# Editing a minibinder against a Thermomonosporaceae PIN domain-containing protein

The target is a PIN domain-containing protein from Thermomonosporaceae.

Target sequence: MIAGAVLDTSTIVAFGRGEPGAMLWVDQFDMKAQALLIPMTAMAEALTRLTRPAEAERALCLLEFGVAVDDGLDRENVRSVATAHLGAKIEITLGTAHAAHAARQRRWKVLTGDHALWTTAHPDVDAVPWAD

Starting binder: SDDDDFDFDETTSDVMIDFFAKNPKLLKEYMSKKIEILLFMRKNKGVSHEEKVKEMKKFIKKMYKLFSKNPELREILKEFQ

Modelled complex:
């Protein structure tokens, strides 16, 4: 069993922008051969926020890391992602719902730059902040 | 790539992570060079094995240069040979 974490939209955006906290976490997981699960809905959401082409390209490079696990929507998870969306305590995006489902399924942490979102929307998910 | 010779043991990884946490400018430089090779691999899926090896050697050389500038990281380079 490979140890790992899930990246949420905020972390993907921060990595695309070159923020040191997000970069350090990604580097740490890469160096320790720990999996980084990237919900593709969260990646798509992040790309809508990264309007500068260089930042978008940097965010997409997450998928090229050897430890990256790109997690798409498929027949196996689409219902569970919808359930995670409907079960949130506040309105969230499908990218956040996908990250919540992936983290629950694997009992992995979510790495986030928006810890307050997680404590409000999905308090049972173990969200770890890289920024205060 | 999966054929990368640039592997670190767990102790070396901890030292590098701690060093980069204290040196965000060097972290950014290191990640920028890593991202360069990752972008090359993304854009050039059809390149020959020989060209991939050539680009990996360039990355290793850049990493060696970066590490050689920093005394703490020089000790790590002894294991790289």
């Amino acid at each position: 069993m490979i140890a790992g974490a899930v990246l949420d939209t905020s972390t993907i955006v921060a990595f695309g922008r070159g923020e040191p906290g997000a970069m350090l976490w990604v580097d740490q997981f890469d160096m320790k051969a720990q999996a980084l699960l990237i919900p593709m809905t969260a990646m798509a959401e992040a790309l809508t926020r990264l309007t500068r082409p260089a930042e978008a390209e940097r965010a997409l490079c997450l998928l090229e890391f050897g430890v990256a696990v790109d997690d798409g929507l498929d027949r196996e998870n689409v219902r569970s992602v919808a359930t995670a969306h409907l079960g949130a305590k506040i309105e969230i995006t499908l990218g956040t719902a996908h990250a919540a489902h992936a983290a629950r399924q694997r009992r992995w942490k979510v790495l986030t730059g928006d810890h307050a979102l997680w404590t409000t929307a999905h308090p049972d998910v173990d969200a770890v902040p890289w920024a205060d | 790539s999966d054929d990368d010779d640039f592997d670190f043991d767990e102790t070396t990884s901890d030292v590098m992570i701690d060093f980069f946490a204290k040196n965000p400018k060097l972290l950014k430089e290191y990640m920028s060079k890593k991202i360069e090779i990752l972008l090359f691999m993304r854009k050039n899926k059809g390149v020959s094995h020989e060209e991939k090896v050539k680009e990996m050697k360039k990355f290793i050389k850049k990493m060696y240069k970066l590490f050689s500038k920093n005394p703490e990281l020089r000790e790590i380079l002894k294991e790289f040979q």

All structures and effects described here are computed rather than measured, each outcome reflecting how a modelled interface is rated.

## Helices 2 and 3 against target M23 to M31

The first mutant carries L27F, in binder helix 3, and is predicted to improve binding. Phenylalanine keeps leucine's contacts with target M23 and L24 and also reaches target D27, which gains a hydrogen bond from binder Y30. The larger ring probably covers this surface more fully. This mutant becomes the template, the best design so far, on which further edits are made.

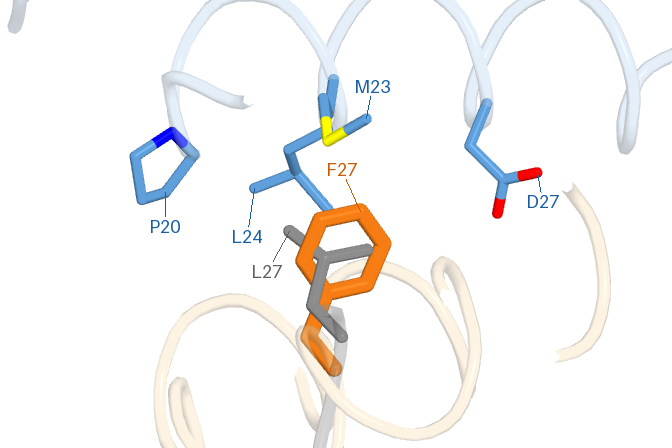
L27F beside target P20, M23, L24 and D27, with the old side chain gray, the new one orange and target residues blue. Here and below, any dashes link polar atoms that lie close in one sampled model; the text goes by what most predictions agree on, which may be fewer bonds.

Together, A21I in helix 2 and Y30H in helix 3 are expected to hurt. Isoleucine settles against target L24, which alanine only grazes, while histidine keeps the hydrogen bond to target D27 but loses tyrosine's packing there. The smaller ring may be responsible, although the edits are not tested separately. Neither is kept.

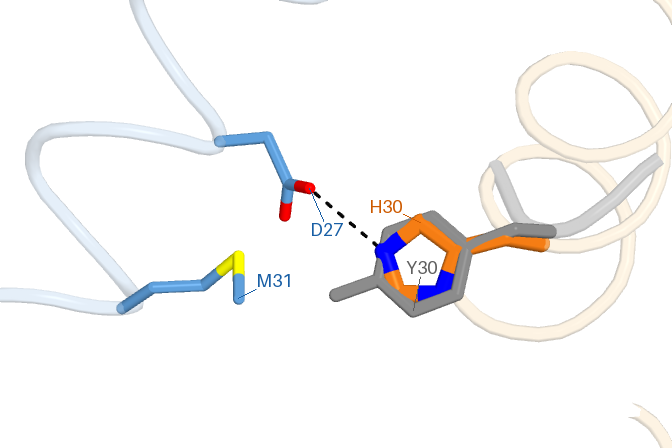
Y30H with target D27 and M31.

M31L, in binder helix 3, is predicted to be severely damaging. The template's methionine lies against target F15, M23 and D27, whereas the mutant cannot be placed reliably on the target. Branched leucine may fit poorly where a long, flexible chain sits, and methionine stays.

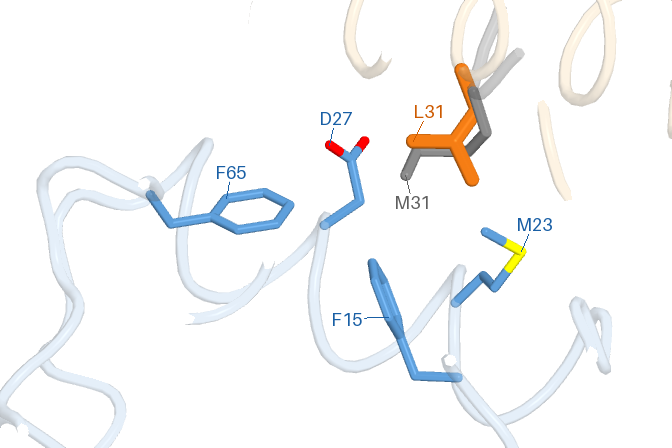
Binder M31L with target F15, M23, D27 and F65.

In helix 2, M16E is predicted to impair binding and is dropped. A nonpolar contact with target M31 gives way to a negative charge near target D27, which suggests repulsion. The binder shifts, making some new contacts but losing others, including the salt bridge from its D14 to target K32.

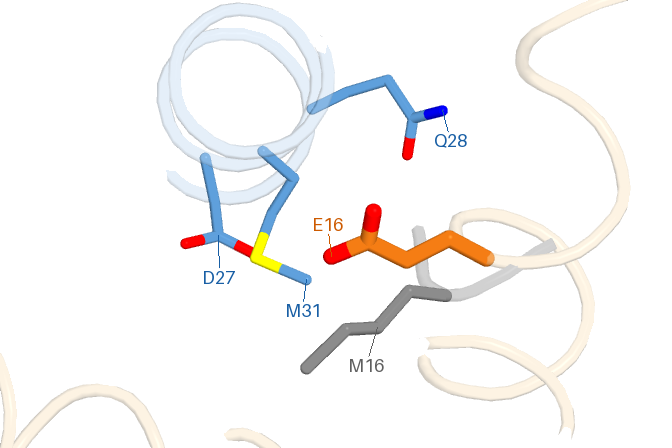
M16E near target D27, Q28 and M31, with the old binder laid onto the new pose.

## The target loop and neighboring E64

M41F, in helix 3, is expected to help greatly. Methionine has no stable contact here, but phenylalanine rests on target E64. Binder H49 also meets target G66, and binder K52 forms a salt bridge with target E64, so the ring may help seat helix 4. The edit joins the template.

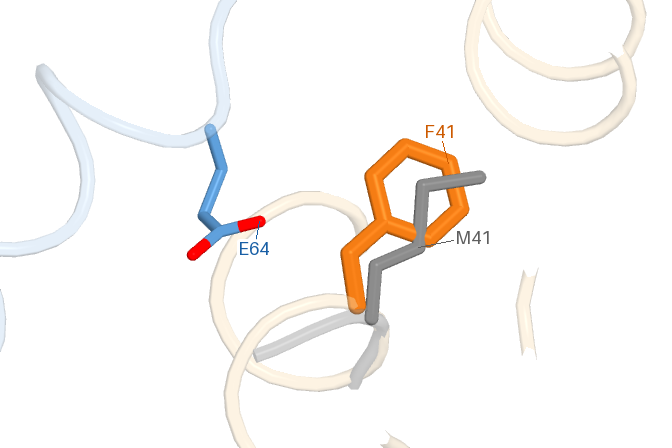
M41F with target E64.

## Around target M31 and K32

The M16L mutant is predicted to bind less well and is discarded. Leucine still touches target M31, but binder M31 loses its contact with target M23. Since leucine is also hydrophobic, methionine's shape may matter at position 16.

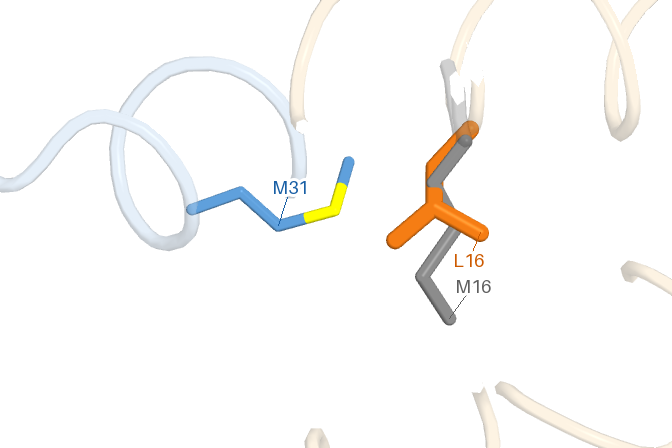
M16L with target M31.

Pairing F20L in helix 2 with I60P in helix 4 is predicted to be damaging. Position 20 remains at the fringe of the interface, proline meets target M31, and binder F27 loses target D27. Proline tends to disrupt helices, but its effect cannot be separated from the removal of the ring. The template is unchanged.

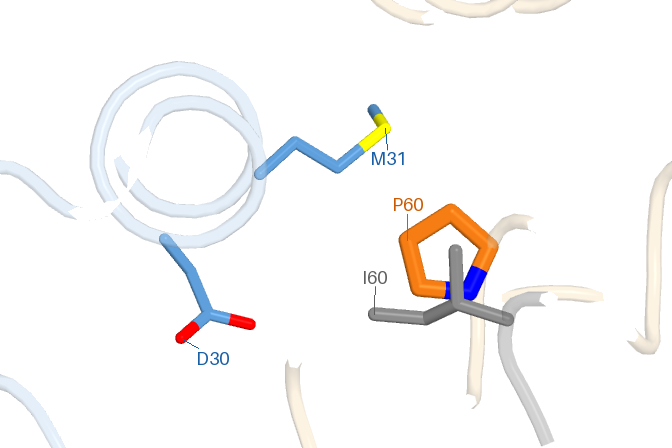
I60P with target D30 and M31.

S13A, in helix 2, is predicted to be advantageous and is carried forward. Alanine gives up serine's hydrogen bond to the backbone of target M31 yet stays against target M31 and K32. Binder E10 now reaches target K32, and binder V53 reaches target G66. Alanine's preference for helices may outweigh the lost bond.

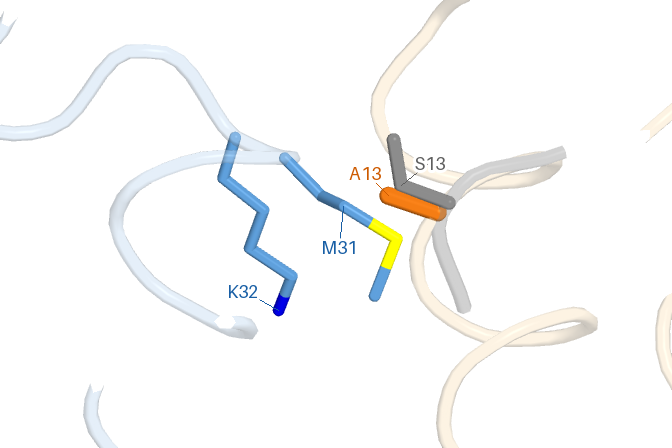
S13A with target M31 and K32.

## Across the patches at target K32 and C61

The combination of L39M in helix 3 and I60F in helix 4 is expected to hurt. Methionine adds target E57 to the existing contact with target C61, and phenylalanine, like isoleucine, touches target M31. Despite other gains, binder E10, M16 and F27 lose packing on target K32, M31 and D27, respectively. The new side chains may unsettle that patch, and both are left out.

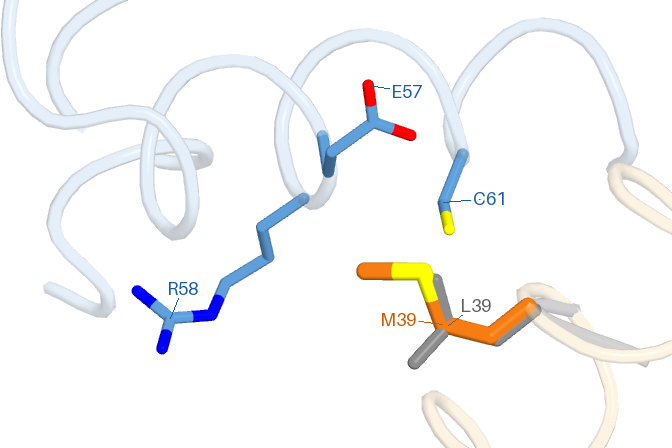
L39M with target E57, R58 and C61.

Making L38M in helix 3 alongside V53A in helix 4 is predicted to impair binding, so the template stands. Methionine retains leucine's contacts with target C61, E64 and F65, but alanine no longer reaches target G66, and binder K34 parts from target F65. Poorer coverage of this loop is a plausible cause, though either edit could contribute.

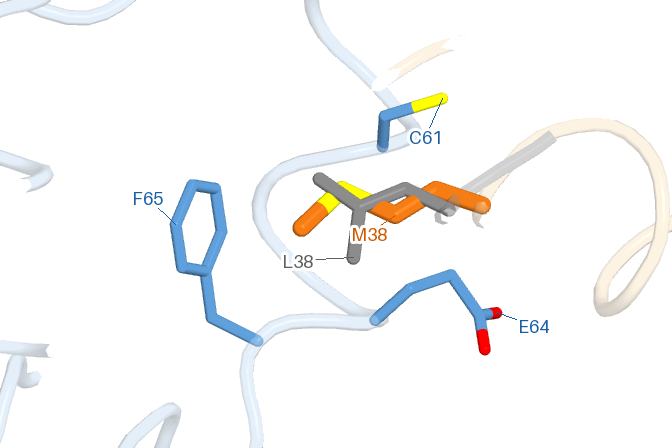
L38M with target C61, E64 and F65.

D14Q, in helix 2, is predicted to be tolerated, with no clear gain, and is not adopted. A hydrogen bond replaces the salt bridge to target K32, suggesting that a neutral polar partner is enough here.

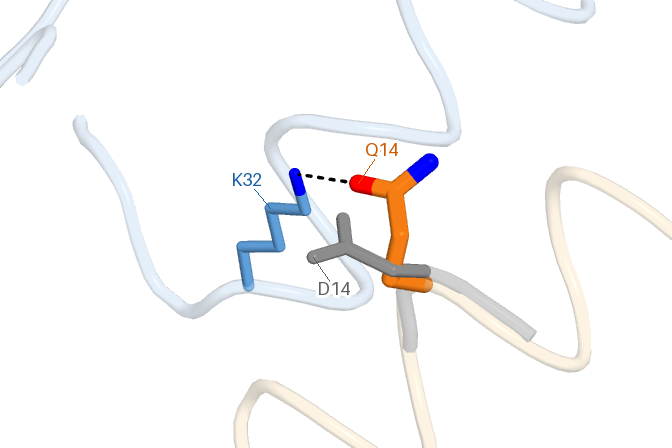
D14Q with target K32.

In helix 3, I35F is expected to make little difference. The ring keeps isoleucine's contacts with target F15, M23 and R58 and adds C61, while binder R42 loses target C61 and its salt bridge to target E57. The gains and losses may cancel, and isoleucine stays.

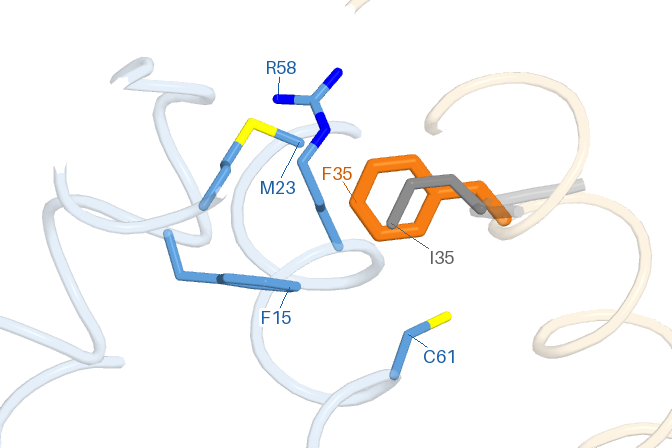
I35F with target F15, M23, R58 and C61.

A13L in helix 2 combined with L38A in helix 3 is predicted to be highly damaging. The new leucine touches target M31 but not K32, and the new alanine keeps target C61 while losing E64 and F65. Packing thins on both patches, so the loss cannot be assigned to one edit. Neither is retained.

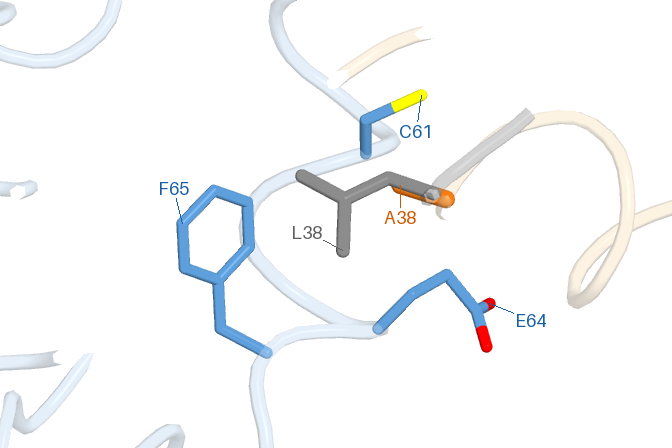
L38A with target C61, E64 and F65.

## Helices 3 and 4 along target E64 to V67

F41M, which restores the starting residue in helix 3, is expected to hurt greatly. Methionine only brushes target E64, where the ring sits, and binder R42 loses target C61. This agrees with the earlier M41F prediction, and phenylalanine remains.

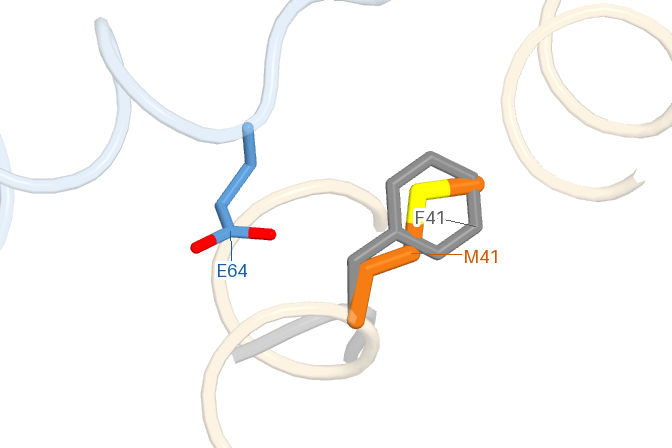
F41M with target E64.

K52R, in helix 4, is predicted to be neutral and is not taken up. Arginine preserves the salt bridge to target E64, so either positive side chain seems to serve. Binder F41 and V53 lose their contacts with target E64 and G66 at no evident net cost.

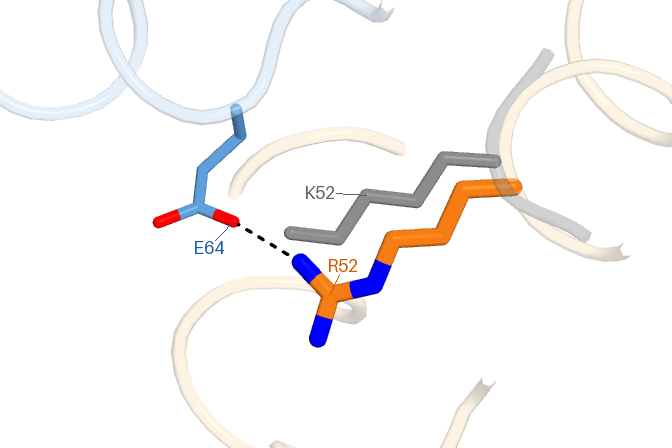
K52R with target E64.

Two helix 4 edits, H49N and V53I, are together predicted to improve binding, and both enter the template. Asparagine largely withdraws from target G66, while isoleucine holds G66 and extends to target V67. That extra reach may explain the gain, although no mutant isolates it. Binder F41 again loses target E64, so this contact alone may not explain the ring's value.

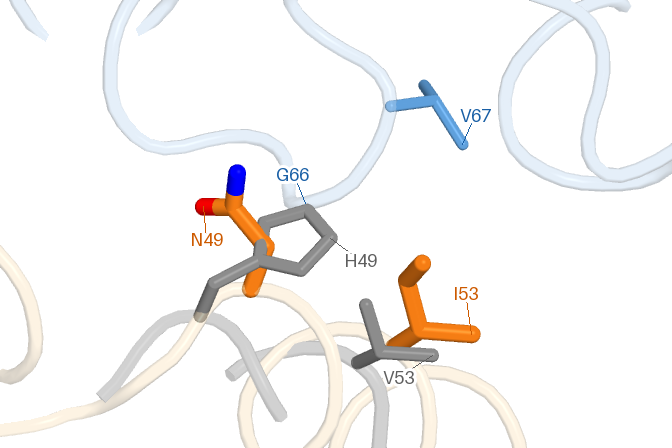
V53I and H49N with target G66 and V67.

L38H, in helix 3, is predicted to impair binding sharply and is rejected. Histidine touches target C61, E64 and F65 just as leucine does, but binder K52 and I53 lose target G66. A polar, rigid ring probably suits this partly hydrophobic site poorly.

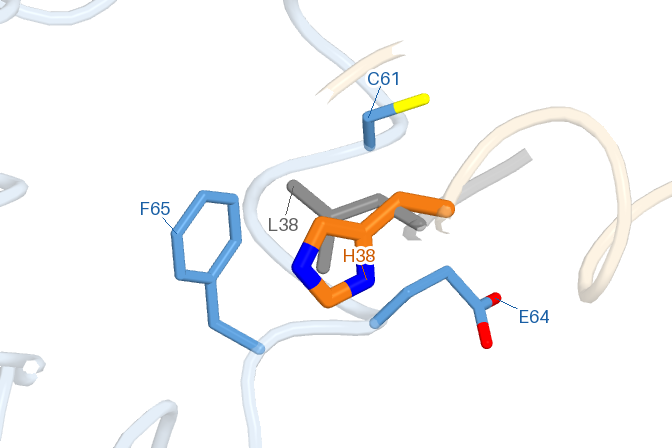
L38H with target C61, E64 and F65.

F20R in helix 2, with K52Q in helix 4, is expected to hurt badly. In the template, binder F20 lies on target M31, and binder K52 pairs with target E64 and touches G66. The mutant has no dependable modelled placement, so its contacts cannot be read. Charging a nonpolar contact and neutralizing a salt bridge could both be costly, and neither edit is kept.

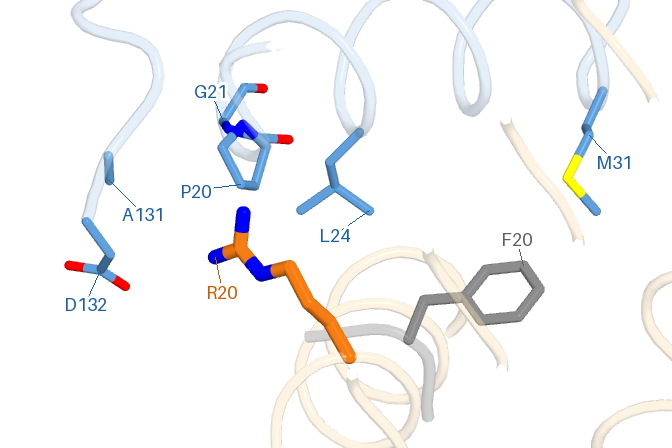
F20R with target P20, G21, L24, M31, A131 and D132.

## The whole interface

The best design overall carries S13A, L27F, M41F, H49N and V53I. Its interface is modelled with confidence, and it is predicted to bind far better than the starting binder.

Final binder: SDDDDFDFDETTADVMIDFFAKNPKLFKEYMSKKIEILLFFRKNKGVSNEEKIKEMKKFIKKMYKLFSKNPELREILKEFQ

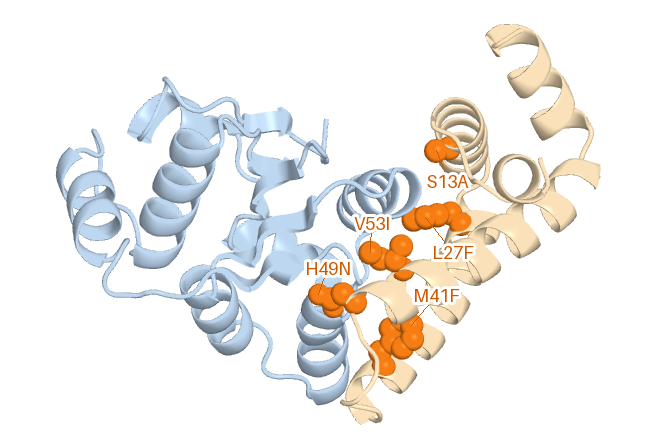
The final complex, with the target pale blue, the binder pale orange and side chains that differ from the start as orange spheres.

The predictions favor a binder that lays well-fitted hydrophobic side chains across two target regions. Against target F15 and the helix from M23 to K32, these are phenylalanine at binder position 27, methionines at 16 and 31, and a small alanine at 13, with isoleucine or phenylalanine at 35. Toward target C61 to V67, they are leucine at binder position 38 and phenylalanine at 41, although that ring has no steady target contact in the final model. Isoleucine at 53 is favored in company with asparagine at 49.

Polar contacts complete the modelled interface. Binder Y30 hydrogen bonds to target D27, and binder K34 pairs with target D27 and D30. Lysine or arginine at binder position 52 suits target E64, and aspartate or glutamine at 14 suits target K32.

The predictions disfavor an acidic residue at binder position 16, close to target D27, leucine in place of binder M16 or M31, and histidine at 38. On the less certain evidence of paired edits, they also discourage proline in helix 4, trimming positions 38 or 53 to alanine, and giving up the binder's F20 ring and K52 charge together.